# Design review: a nanobody against a bacterial DUF3892 protein

A leucine in a surface loop is the most distinctive residue of this site, with side chains from the nanobody's framework, CDR1 and CDR3 gathered around it. It belongs to the target, a bacterial DUF3892 domain-containing protein, and the binder is a 116-residue VHH. Nothing here comes from an assay: the structures and the effects on binding are all model predictions.

Target sequence: MADRPVRQTGKDRDGDITSLADEGQRWSPIPKWRAIQDIENGSHTYYVPWLSGRTEIRVITTATGAKHLRTDRDATTRNNLEDLPNP

Starting nanobody: QVQLQESGGGLVQAGGSLRLSCAASGNTSTIYESGWYRQAPGKEREFVAGILGTLKFYADSVKGRFTISRDNAKNTVYLQMNSLKPEDTAVYYCAARLRTSPDIYWGQGTQVTVSS

Backbone model:
Amino acid sequence: MADRPVRQTGKDRDGDITSLADEGQRWSPIPKWRAIQDIENGSHTYYVPWLSGRTEIRVITTATGAKHLRTDRDATTRNNLEDLPNP
Amino acid sequence: QVQLQESGGGLVQAGGSLRLSCAASGNTSTIYESGWYRQAPGKEREFVAGILGTLKFYADSVKGRFTISRDNAKNTVYLQMNSLKPEDTAVYYCAARLRTSPDIYWGQGTQVTVSS
Repeated sequence: MADRPVRQTGKDRDGDITSLADEGQRWSPIPKWRAIQDIENGSHTYYVPWLSGRTEIRVITTATGAKHLRTDRDATTRNNLEDLPNP
Repeated sequence: QVQLQESGGGLVQAGGSLRLSCAASGNTSTIYESGWYRQAPGKEREFVAGILGTLKFYADSVKGRFTISRDNAKNTVYLQMNSLKPEDTAVYYCAARLRTSPDIYWGQGTQVTVSS
């Protein structure tokens, strides 16, 4: 039910998102698979607070069925979760 | 704690240019986005430009005229304002979002006045 601001992301060596975080929060850090479950079952929402406003974090399912987290700040194709600092 | 100090404001003729600076001090490693807002008389404070790493973002009203940049060695963010118009007249505020706080951190503001 909580609307969770995300200010850090964990990444693997390829730069793929592995976790969401907001330093100091009890829920933080959370692994990618749990954040996906929260979003898909409606338990929690996740967003990134920017200076220009907020963007929602969404689940994307690839053609092979793999699931990933994504947020887009403008009309680009870049996944802006990659731009957040590491925990 | 992060402190932001703007400089470079002033009076300029329409069509002219001005560069604003914002020096950050304190726990500057906690900043993940820096940028600029402005507030014209009788209007709400509005986003102007933001920078996160190498990524730059602009309000539609300033795209192509303003350029945001950062000098990491000086912990300073710049706003280069070209082709200035009277409607750009406002108090310009440096702003930062920190990884450790929900609040936007603000500088004191610097006046920019564009005369016709």

Numbering runs sequentially along each chain and follows no antibody scheme. Each mutant is built on the template, meaning the best design so far, and is compared with it.

In the starting model, target Leu51 meets binder Glu33, Tyr37, Phe47, Ala95, Arg97 and Ile104. To one side, CDR2 lies against target Trp50, Arg73, Arg78 and Asp83. To the other, CDR3 reaches target Arg7, Gln8 and Glu23 and the stretch near the C terminus.

## The surroundings of target Leu51 and the CDR3 loop

Mutating binder serine 34 to glycine is predicted to leave the nanobody far less potent than the template. The CDR1 serine only grazes target Leu51, yet the mutant yields no reliable model of the complex. So light a contact does not explain the loss. Possibly the serine supports the binder's own structure, which glycine would loosen.

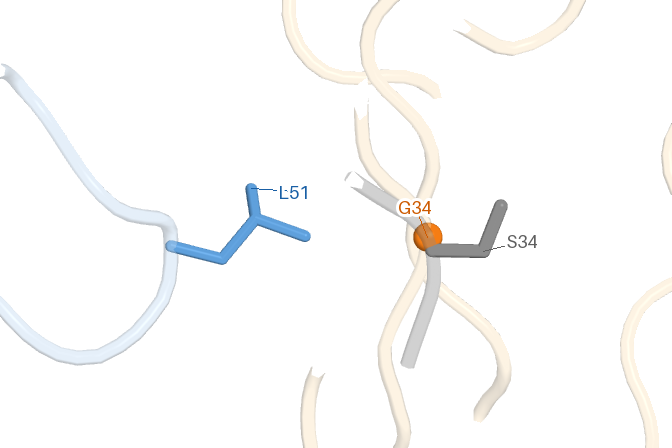
Serine 34 to glycine near target Leu51, with the old side chain in gray, the new one in orange and target residues in blue. Only one of the repeated predictions is pictured each time, with dashes for its possible hydrogen bonds; the description keeps to bonds found in a majority of the models.

Modelling serine 101 to glycine suggests better binding, and this mutant becomes the template. Both residues hydrogen-bond to target Arg7 through their backbone, so that bond needs no side chain. Nearby in CDR3, Leu98 gains a backbone bond to target Arg7 and Thr100 settles against target Glu23. Further off, binder Leu55 trades target Arg78 for Trp50, while binder Tyr32 and Leu52 leave target Pro85 and Asp83, respectively. Glycine's backbone freedom may let the loop fit more closely.

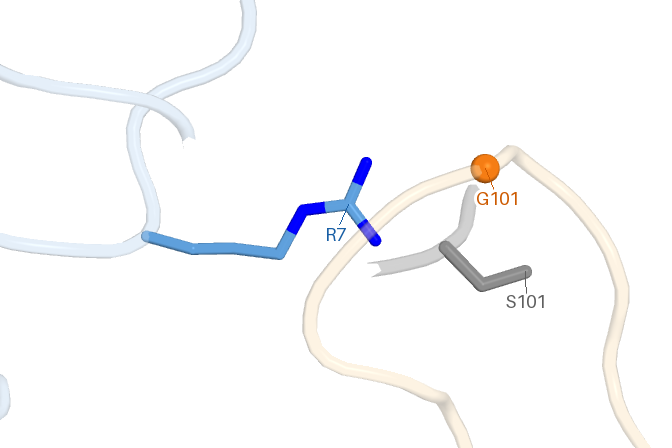
Serine 101 to glycine, shown with target Arg7.

For isoleucine 104 to histidine, predicted affinity is lower than the template's. This CDR3 position still rests on target Leu51, but binder Ala95 loses that leucine and binder Leu55 loses target Trp50. Binder Arg97 also moves close to target Arg7, pairing two positive charges. A flat, polar ring is probably a poorer partner for leucine than a branched hydrocarbon, and Ile104 stays.

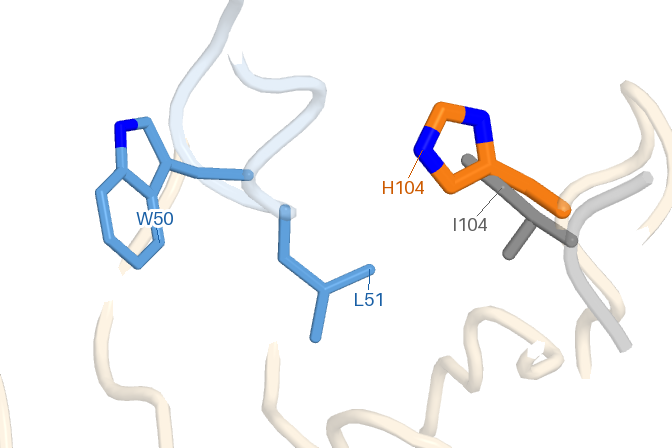
Isoleucine 104 to histidine, shown with target Trp50 and Leu51.

With arginine 99 mutated to tryptophan, binding is expected to be sharply reduced. In the template, this CDR3 arginine forms a salt bridge with target Glu23 and a backbone hydrogen bond to target Arg7. The mutant has no dependable bound pose. Tryptophan cannot supply the charge, and its rigid ring may not fit where a flexible chain does.

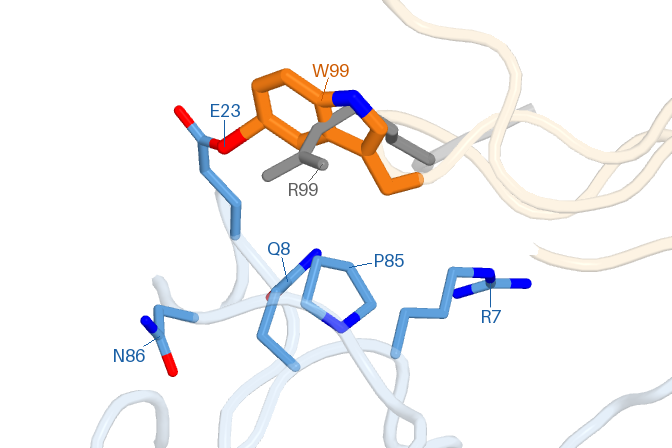
Arginine 99 to tryptophan, shown with target Arg7, Gln8, Glu23, Pro85 and Asn86.

The computed outcome for glycine 35 to tyrosine is a large loss against the template. The CDR1 glycine just brushes target Leu51, and with tyrosine the model cannot place the binder with confidence. A likely reading is that the absence of a side chain leaves room for the target's leucine, and an aromatic ring takes that room away.

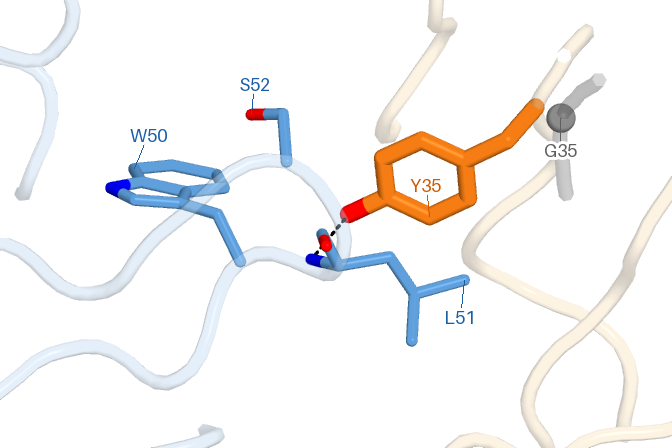
Glycine 35 to tyrosine, shown with target Trp50, Leu51 and Ser52.

## The flanks at target Glu23 and Arg73

Checked in silico, threonine 100 to isoleucine looks like a wash. Either CDR3 side chain lies against target Glu23, and the other contacts are unchanged. Both residues branch at the beta carbon, so shape may matter more here than the hydroxyl does. The template keeps its threonine.

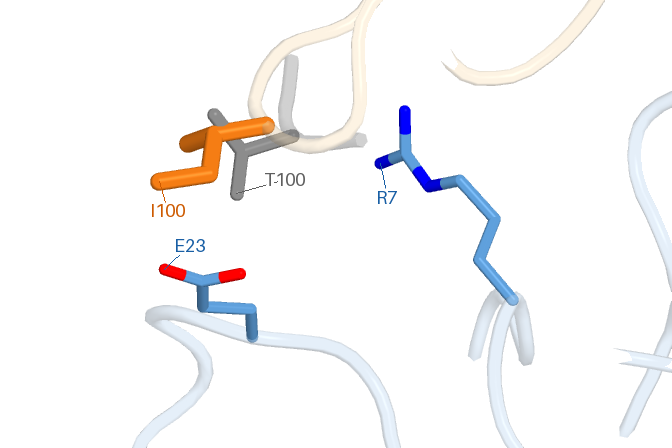
Threonine 100 to isoleucine, shown with target Arg7 and Glu23.

Combining tyrosine 32 to phenylalanine, glycine 35 to tyrosine and threonine 100 to tyrosine is predicted to make the binder far less potent. In the template, CDR1 Tyr32 touches target Arg7 and Leu84 and hydrogen-bonds to the backbone of target Pro49. Binder Gly35 borders target Leu51, and binder Thr100 meets target Glu23. The mutant gives no trustworthy complex. Tyrosine at 35 has the same effect alone, so it could account for the whole loss, and the other two mutations cannot be judged.

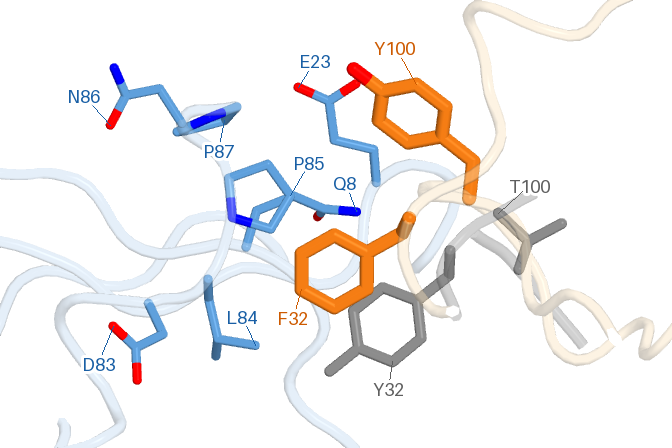
Tyrosine 32 to phenylalanine and threonine 100 to tyrosine, shown with target Gln8, Glu23 and the stretch from Asp83 to Pro87.

Modelling phenylalanine 57 to tryptophan points to poorer binding. The CDR2 phenylalanine lies against target Trp50, Arg73 and Asp74, whereas tryptophan keeps Trp50 and Arg73 but gives up Asp74. Binder Leu55 also comes off target Trp50, and binder Arg97 approaches the like-charged target Arg7. The larger ring seems to disturb its neighbours without finding new surface, so Phe57 is retained.

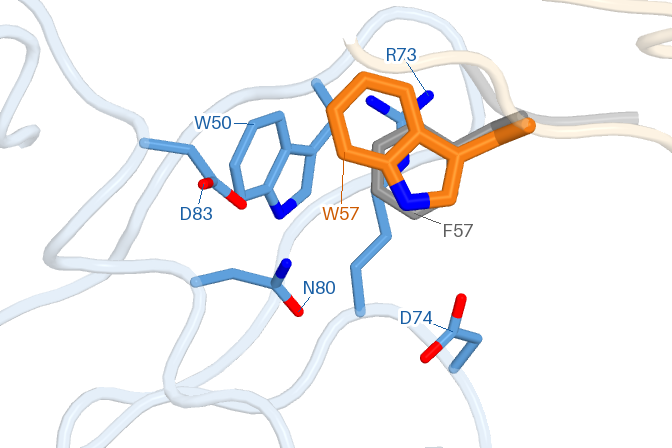
Phenylalanine 57 to tryptophan, shown with target Trp50, Arg73, Asp74, Asn80 and Asp83.

## CDR3 beside target Pro49 and Trp50

For leucine 98 to phenylalanine, computed affinity is far below the template's. The leucine's only contact is a backbone hydrogen bond to target Arg7, which phenylalanine could in principle also make, yet no convincing pose emerges. The contacts leave this unexplained, although the side chain might help shape CDR3 from within the binder.

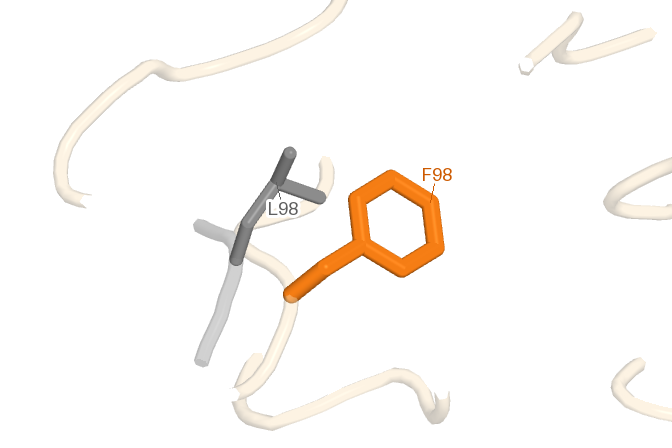
Leucine 98 to phenylalanine, with no target residue near enough to be drawn.

With arginine 97 mutated to alanine, binding is predicted to be maintained. The arginine lies along target Pro49, Trp50 and Leu51 and hydrogen-bonds to the Trp50 backbone, while alanine barely reaches Leu51. Binder Tyr32 picks up target Pro85 and binder Phe57 picks up target Ser52. Against that, binder Glu33 leaves target Trp50 and binder Leu98 loses its bond to target Arg7.

The arginine therefore seems to bring little net benefit, perhaps because its contacts are offset by placing a positive charge in the vicinity of target Arg7. The template is unchanged.

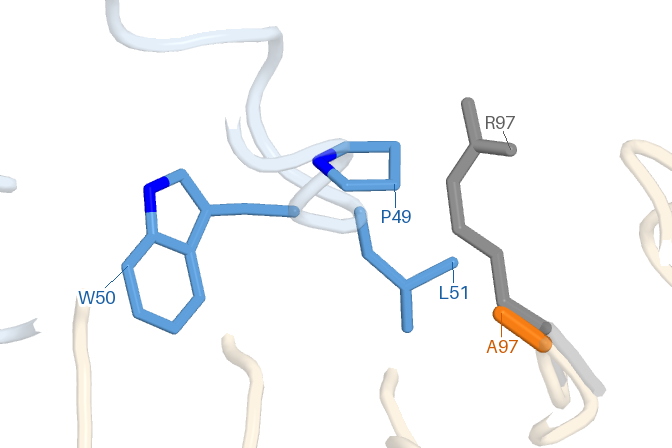
Arginine 97 to alanine, shown with target Pro49, Trp50 and Leu51.

The modelled outcome for alanine 96 to proline is a loss relative to the template. Both residues only skim target Leu51, and the differences appear elsewhere. Binder Glu33 and Leu52 lose target Trp50, and binder Tyr32 slides from target Leu84 to Pro85. Binder Arg97 gains a bond to the backbone of target Pro49 but nears target Arg7. Proline's constrained backbone may reposition the base of CDR3, so the alanine stays.

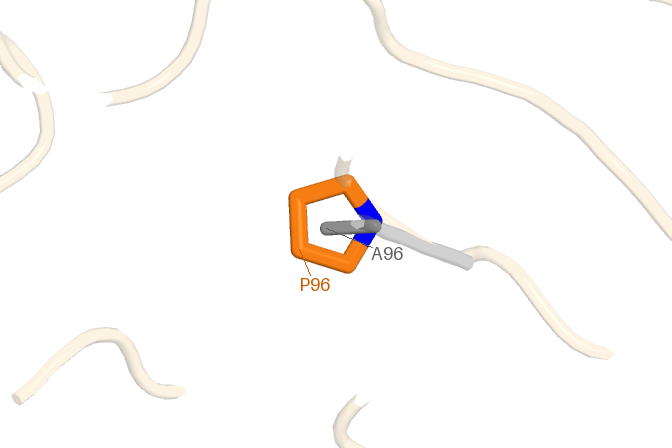
Alanine 96 to proline, with no target residue within drawing range.

Checked in silico, the combination of tyrosine 32 to phenylalanine, glycine 53 to glutamate and arginine 97 to leucine looks like an upgrade, and it becomes the template. Position 32 gives up target Arg7 and the bond to the Pro49 backbone, and now rests on target Trp50, Leu84 and Pro85. Leu97 keeps target Trp50 and Leu51, without the arginine's hydrogen bond or its Pro49 contact. In CDR2, Glu53 grazes target Pro85 where glycine had no stable contact. Binder Glu33 and Leu55 both leave target Trp50.

Nonpolar side chains at 32 and 97 plausibly suit this hydrophobic patch, but this mutant cannot divide the credit among its three mutations.

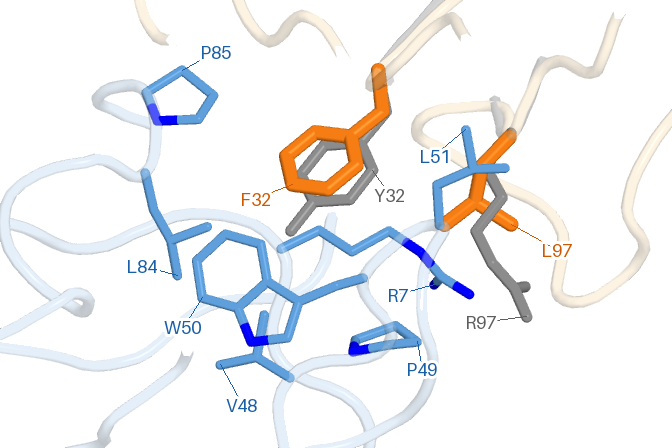
Tyrosine 32 to phenylalanine and arginine 97 to leucine, shown with target Arg7, Val48, Pro49, Trp50, Leu51, Leu84 and Pro85.

## CDR1 and CDR2 around target Leu51 and Arg73

Mutating glutamate 33 to tryptophan is predicted to render the binder much less potent than the template. The CDR1 glutamate lies against target Leu51, hydrogen-bonds to its backbone and forms a salt bridge with target Arg73. With tryptophan, no credible complex is found. The mutation removes the charge and adds bulk at once, and either could be responsible.

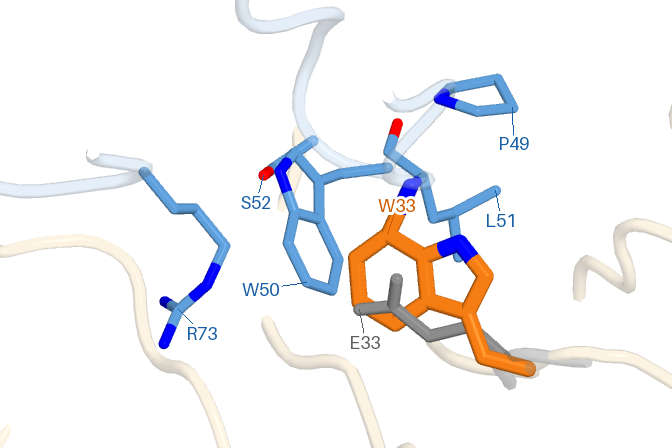
Glutamate 33 to tryptophan, shown with target Pro49, Trp50, Leu51, Ser52 and Arg73.

Modelling glycine 35 to leucine suggests far poorer binding. The glycine's light touch on target Leu51 again gives way to a complex the model cannot settle. An aliphatic side chain fares as badly as the aromatic one, which supports the idea that space is the limit here.

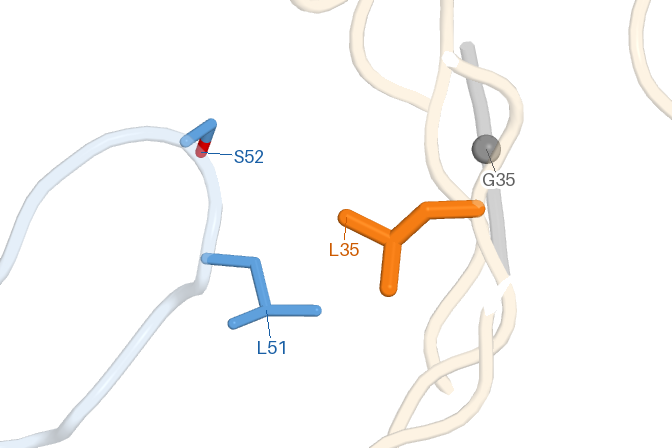
Glycine 35 to leucine, shown with target Leu51 and Ser52.

For binder leucine 52 to valine, predicted affinity is much higher, and this mutant becomes the template. The CDR2 leucine presses on target Trp50, while the shorter valine lets go of it and only brushes target Arg73 and Asp83. Across the interface, binder Arg99 gains a hydrogen bond to the backbone of target Asn86. These changes hardly explain so large a gain, though trimming the side chain may relieve crowding and let the whole binder sit better.

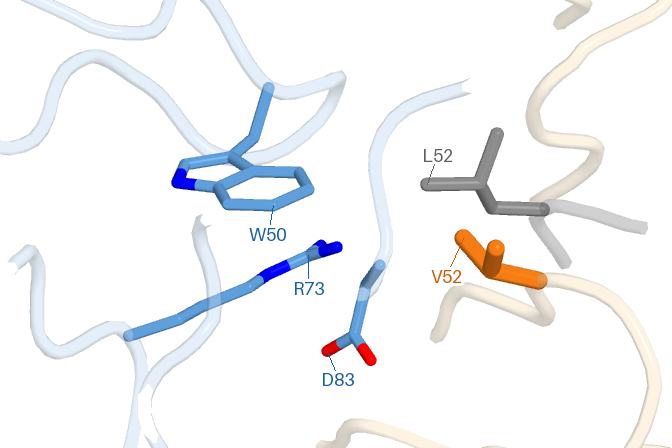
Binder leucine 52 to valine, shown with target Trp50, Arg73 and Asp83.

## The patch at target Leu84 and Pro85, and the edge at Arg7

With phenylalanine 32 mutated to leucine, binding is expected to fall steeply. In this template, the ring spans target Trp50, Asp83, Leu84 and Pro85. Leucine holds only Leu84 and Pro85, and a new contact between binder Leu55 and target Arg78 does not compensate. Hydrophobicity alone appears insufficient without the ring's reach and flat face.

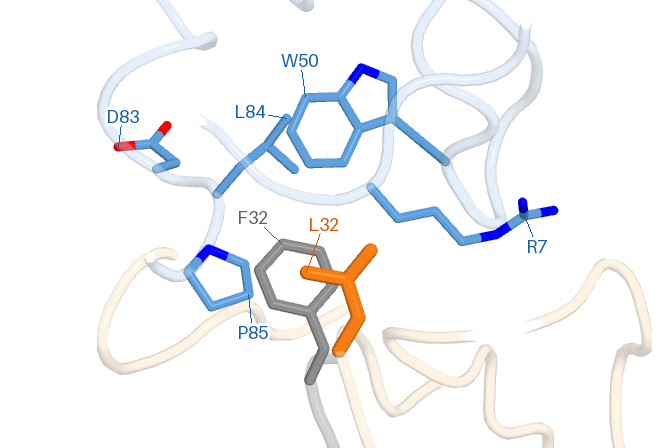
Phenylalanine 32 to leucine, shown with target Arg7, Trp50, Asp83, Leu84 and Pro85.

The computed outcome for phenylalanine 32 to tyrosine, which restores the starting residue, is a large loss. Tyrosine regains the hydrogen bond to the backbone of target Pro49 and keeps target Trp50, Leu84 and Pro85, but loses Asp83. Binder Val52 also comes to touch target Trp50.

This mutant isolates the hydroxyl and shows that phenylalanine is preferred, at least in this template. Burying the hydroxyl, or shifting the ring to accommodate it, may cost more than the hydrogen bond returns.

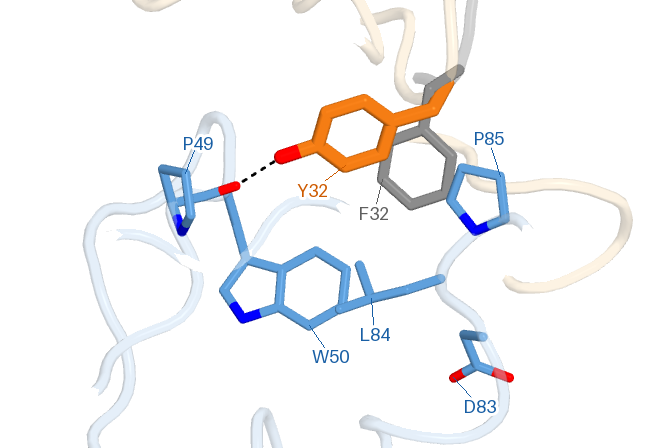
Phenylalanine 32 to tyrosine, shown with target Pro49, Trp50, Asp83, Leu84 and Pro85.

Checked in silico, glycine 101 to proline looks like a major downgrade. The glycine's backbone bond to target Arg7 disappears, and proline makes no lasting contact. Binder Thr100 also leaves target Glu23, and binder Arg99 loses its bond to target Asn86. Proline has no amide hydrogen and little backbone freedom, so it probably cannot hold the arrangement that serine allows and glycine favors.

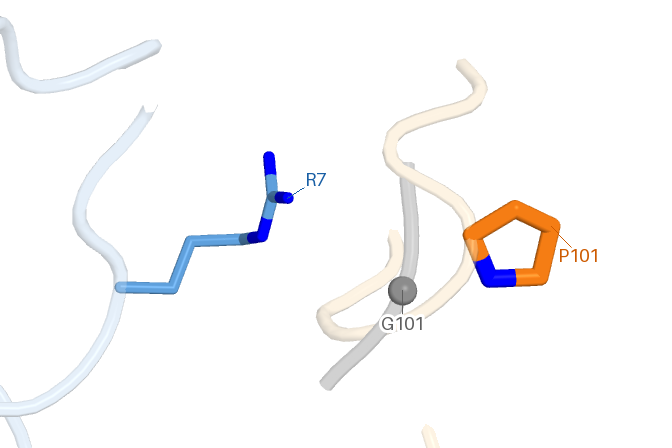
Glycine 101 to proline, shown with target Arg7.

## The interface as a whole

The best design is the template established by leucine 52 to valine. It also carries tyrosine 32 to phenylalanine, glycine 53 to glutamate, arginine 97 to leucine and serine 101 to glycine. It is predicted to bind far better than the starting nanobody, with a confidently modelled interface.

Best design: QVQLQESGGGLVQAGGSLRLSCAASGNTSTIFESGWYRQAPGKEREFVAGIVETLKFYADSVKGRFTISRDNAKNTVYLQMNSLKPEDTAVYYCAALLRTGPDIYWGQGTQVTVSS

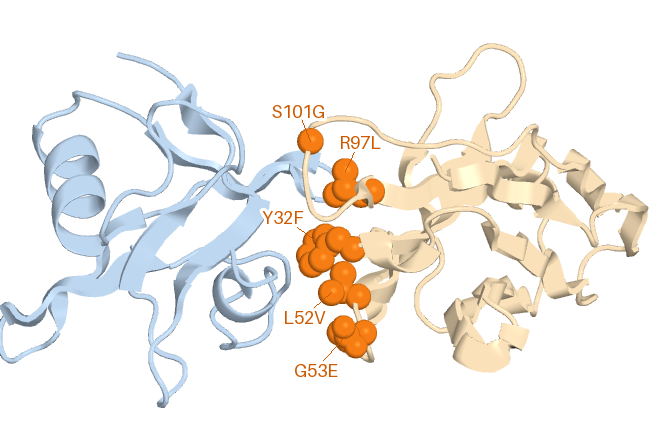
The whole final complex, with the target in pale blue, the binder in pale orange and the side chains that differ from the start as orange spheres.

The predictions favor a snug, mostly nonpolar socket for target Leu51. Binder Tyr37, Phe47, Ala95, Leu97 and Ile104 line it, and Gly35 appears to leave the necessary room. Binder Glu33 and Tyr37 hydrogen-bond to the leucine's backbone, and the glutamate also pairs with target Arg73. Tyr37, Phe47 and Ala95 are never mutated here, so their importance rests on contacts alone.

Around target Trp50 and the Asp83 to Pro85 stretch, the models prefer phenylalanine at binder position 32 and the compact valine at 52, with phenylalanine at 57 against target Arg73 and Asp74. In CDR3, they favor glycine at 101 for the backbone bond to target Arg7, and arginine over tryptophan at 99. Position 100 accepts threonine or isoleucine, position 97 needs no charge, and the separate value of Glu53 is unknown.

The predictions argue against bulk at binder position 35, larger aromatics at 33, 57, 98 and 99, proline at 96 or 101, histidine at 104 and glycine at 34. At 32, they disfavor both losing the ring and adding a hydroxyl. Overall, this target seems to reward close fit more than larger side chains or extra hydrogen bonds.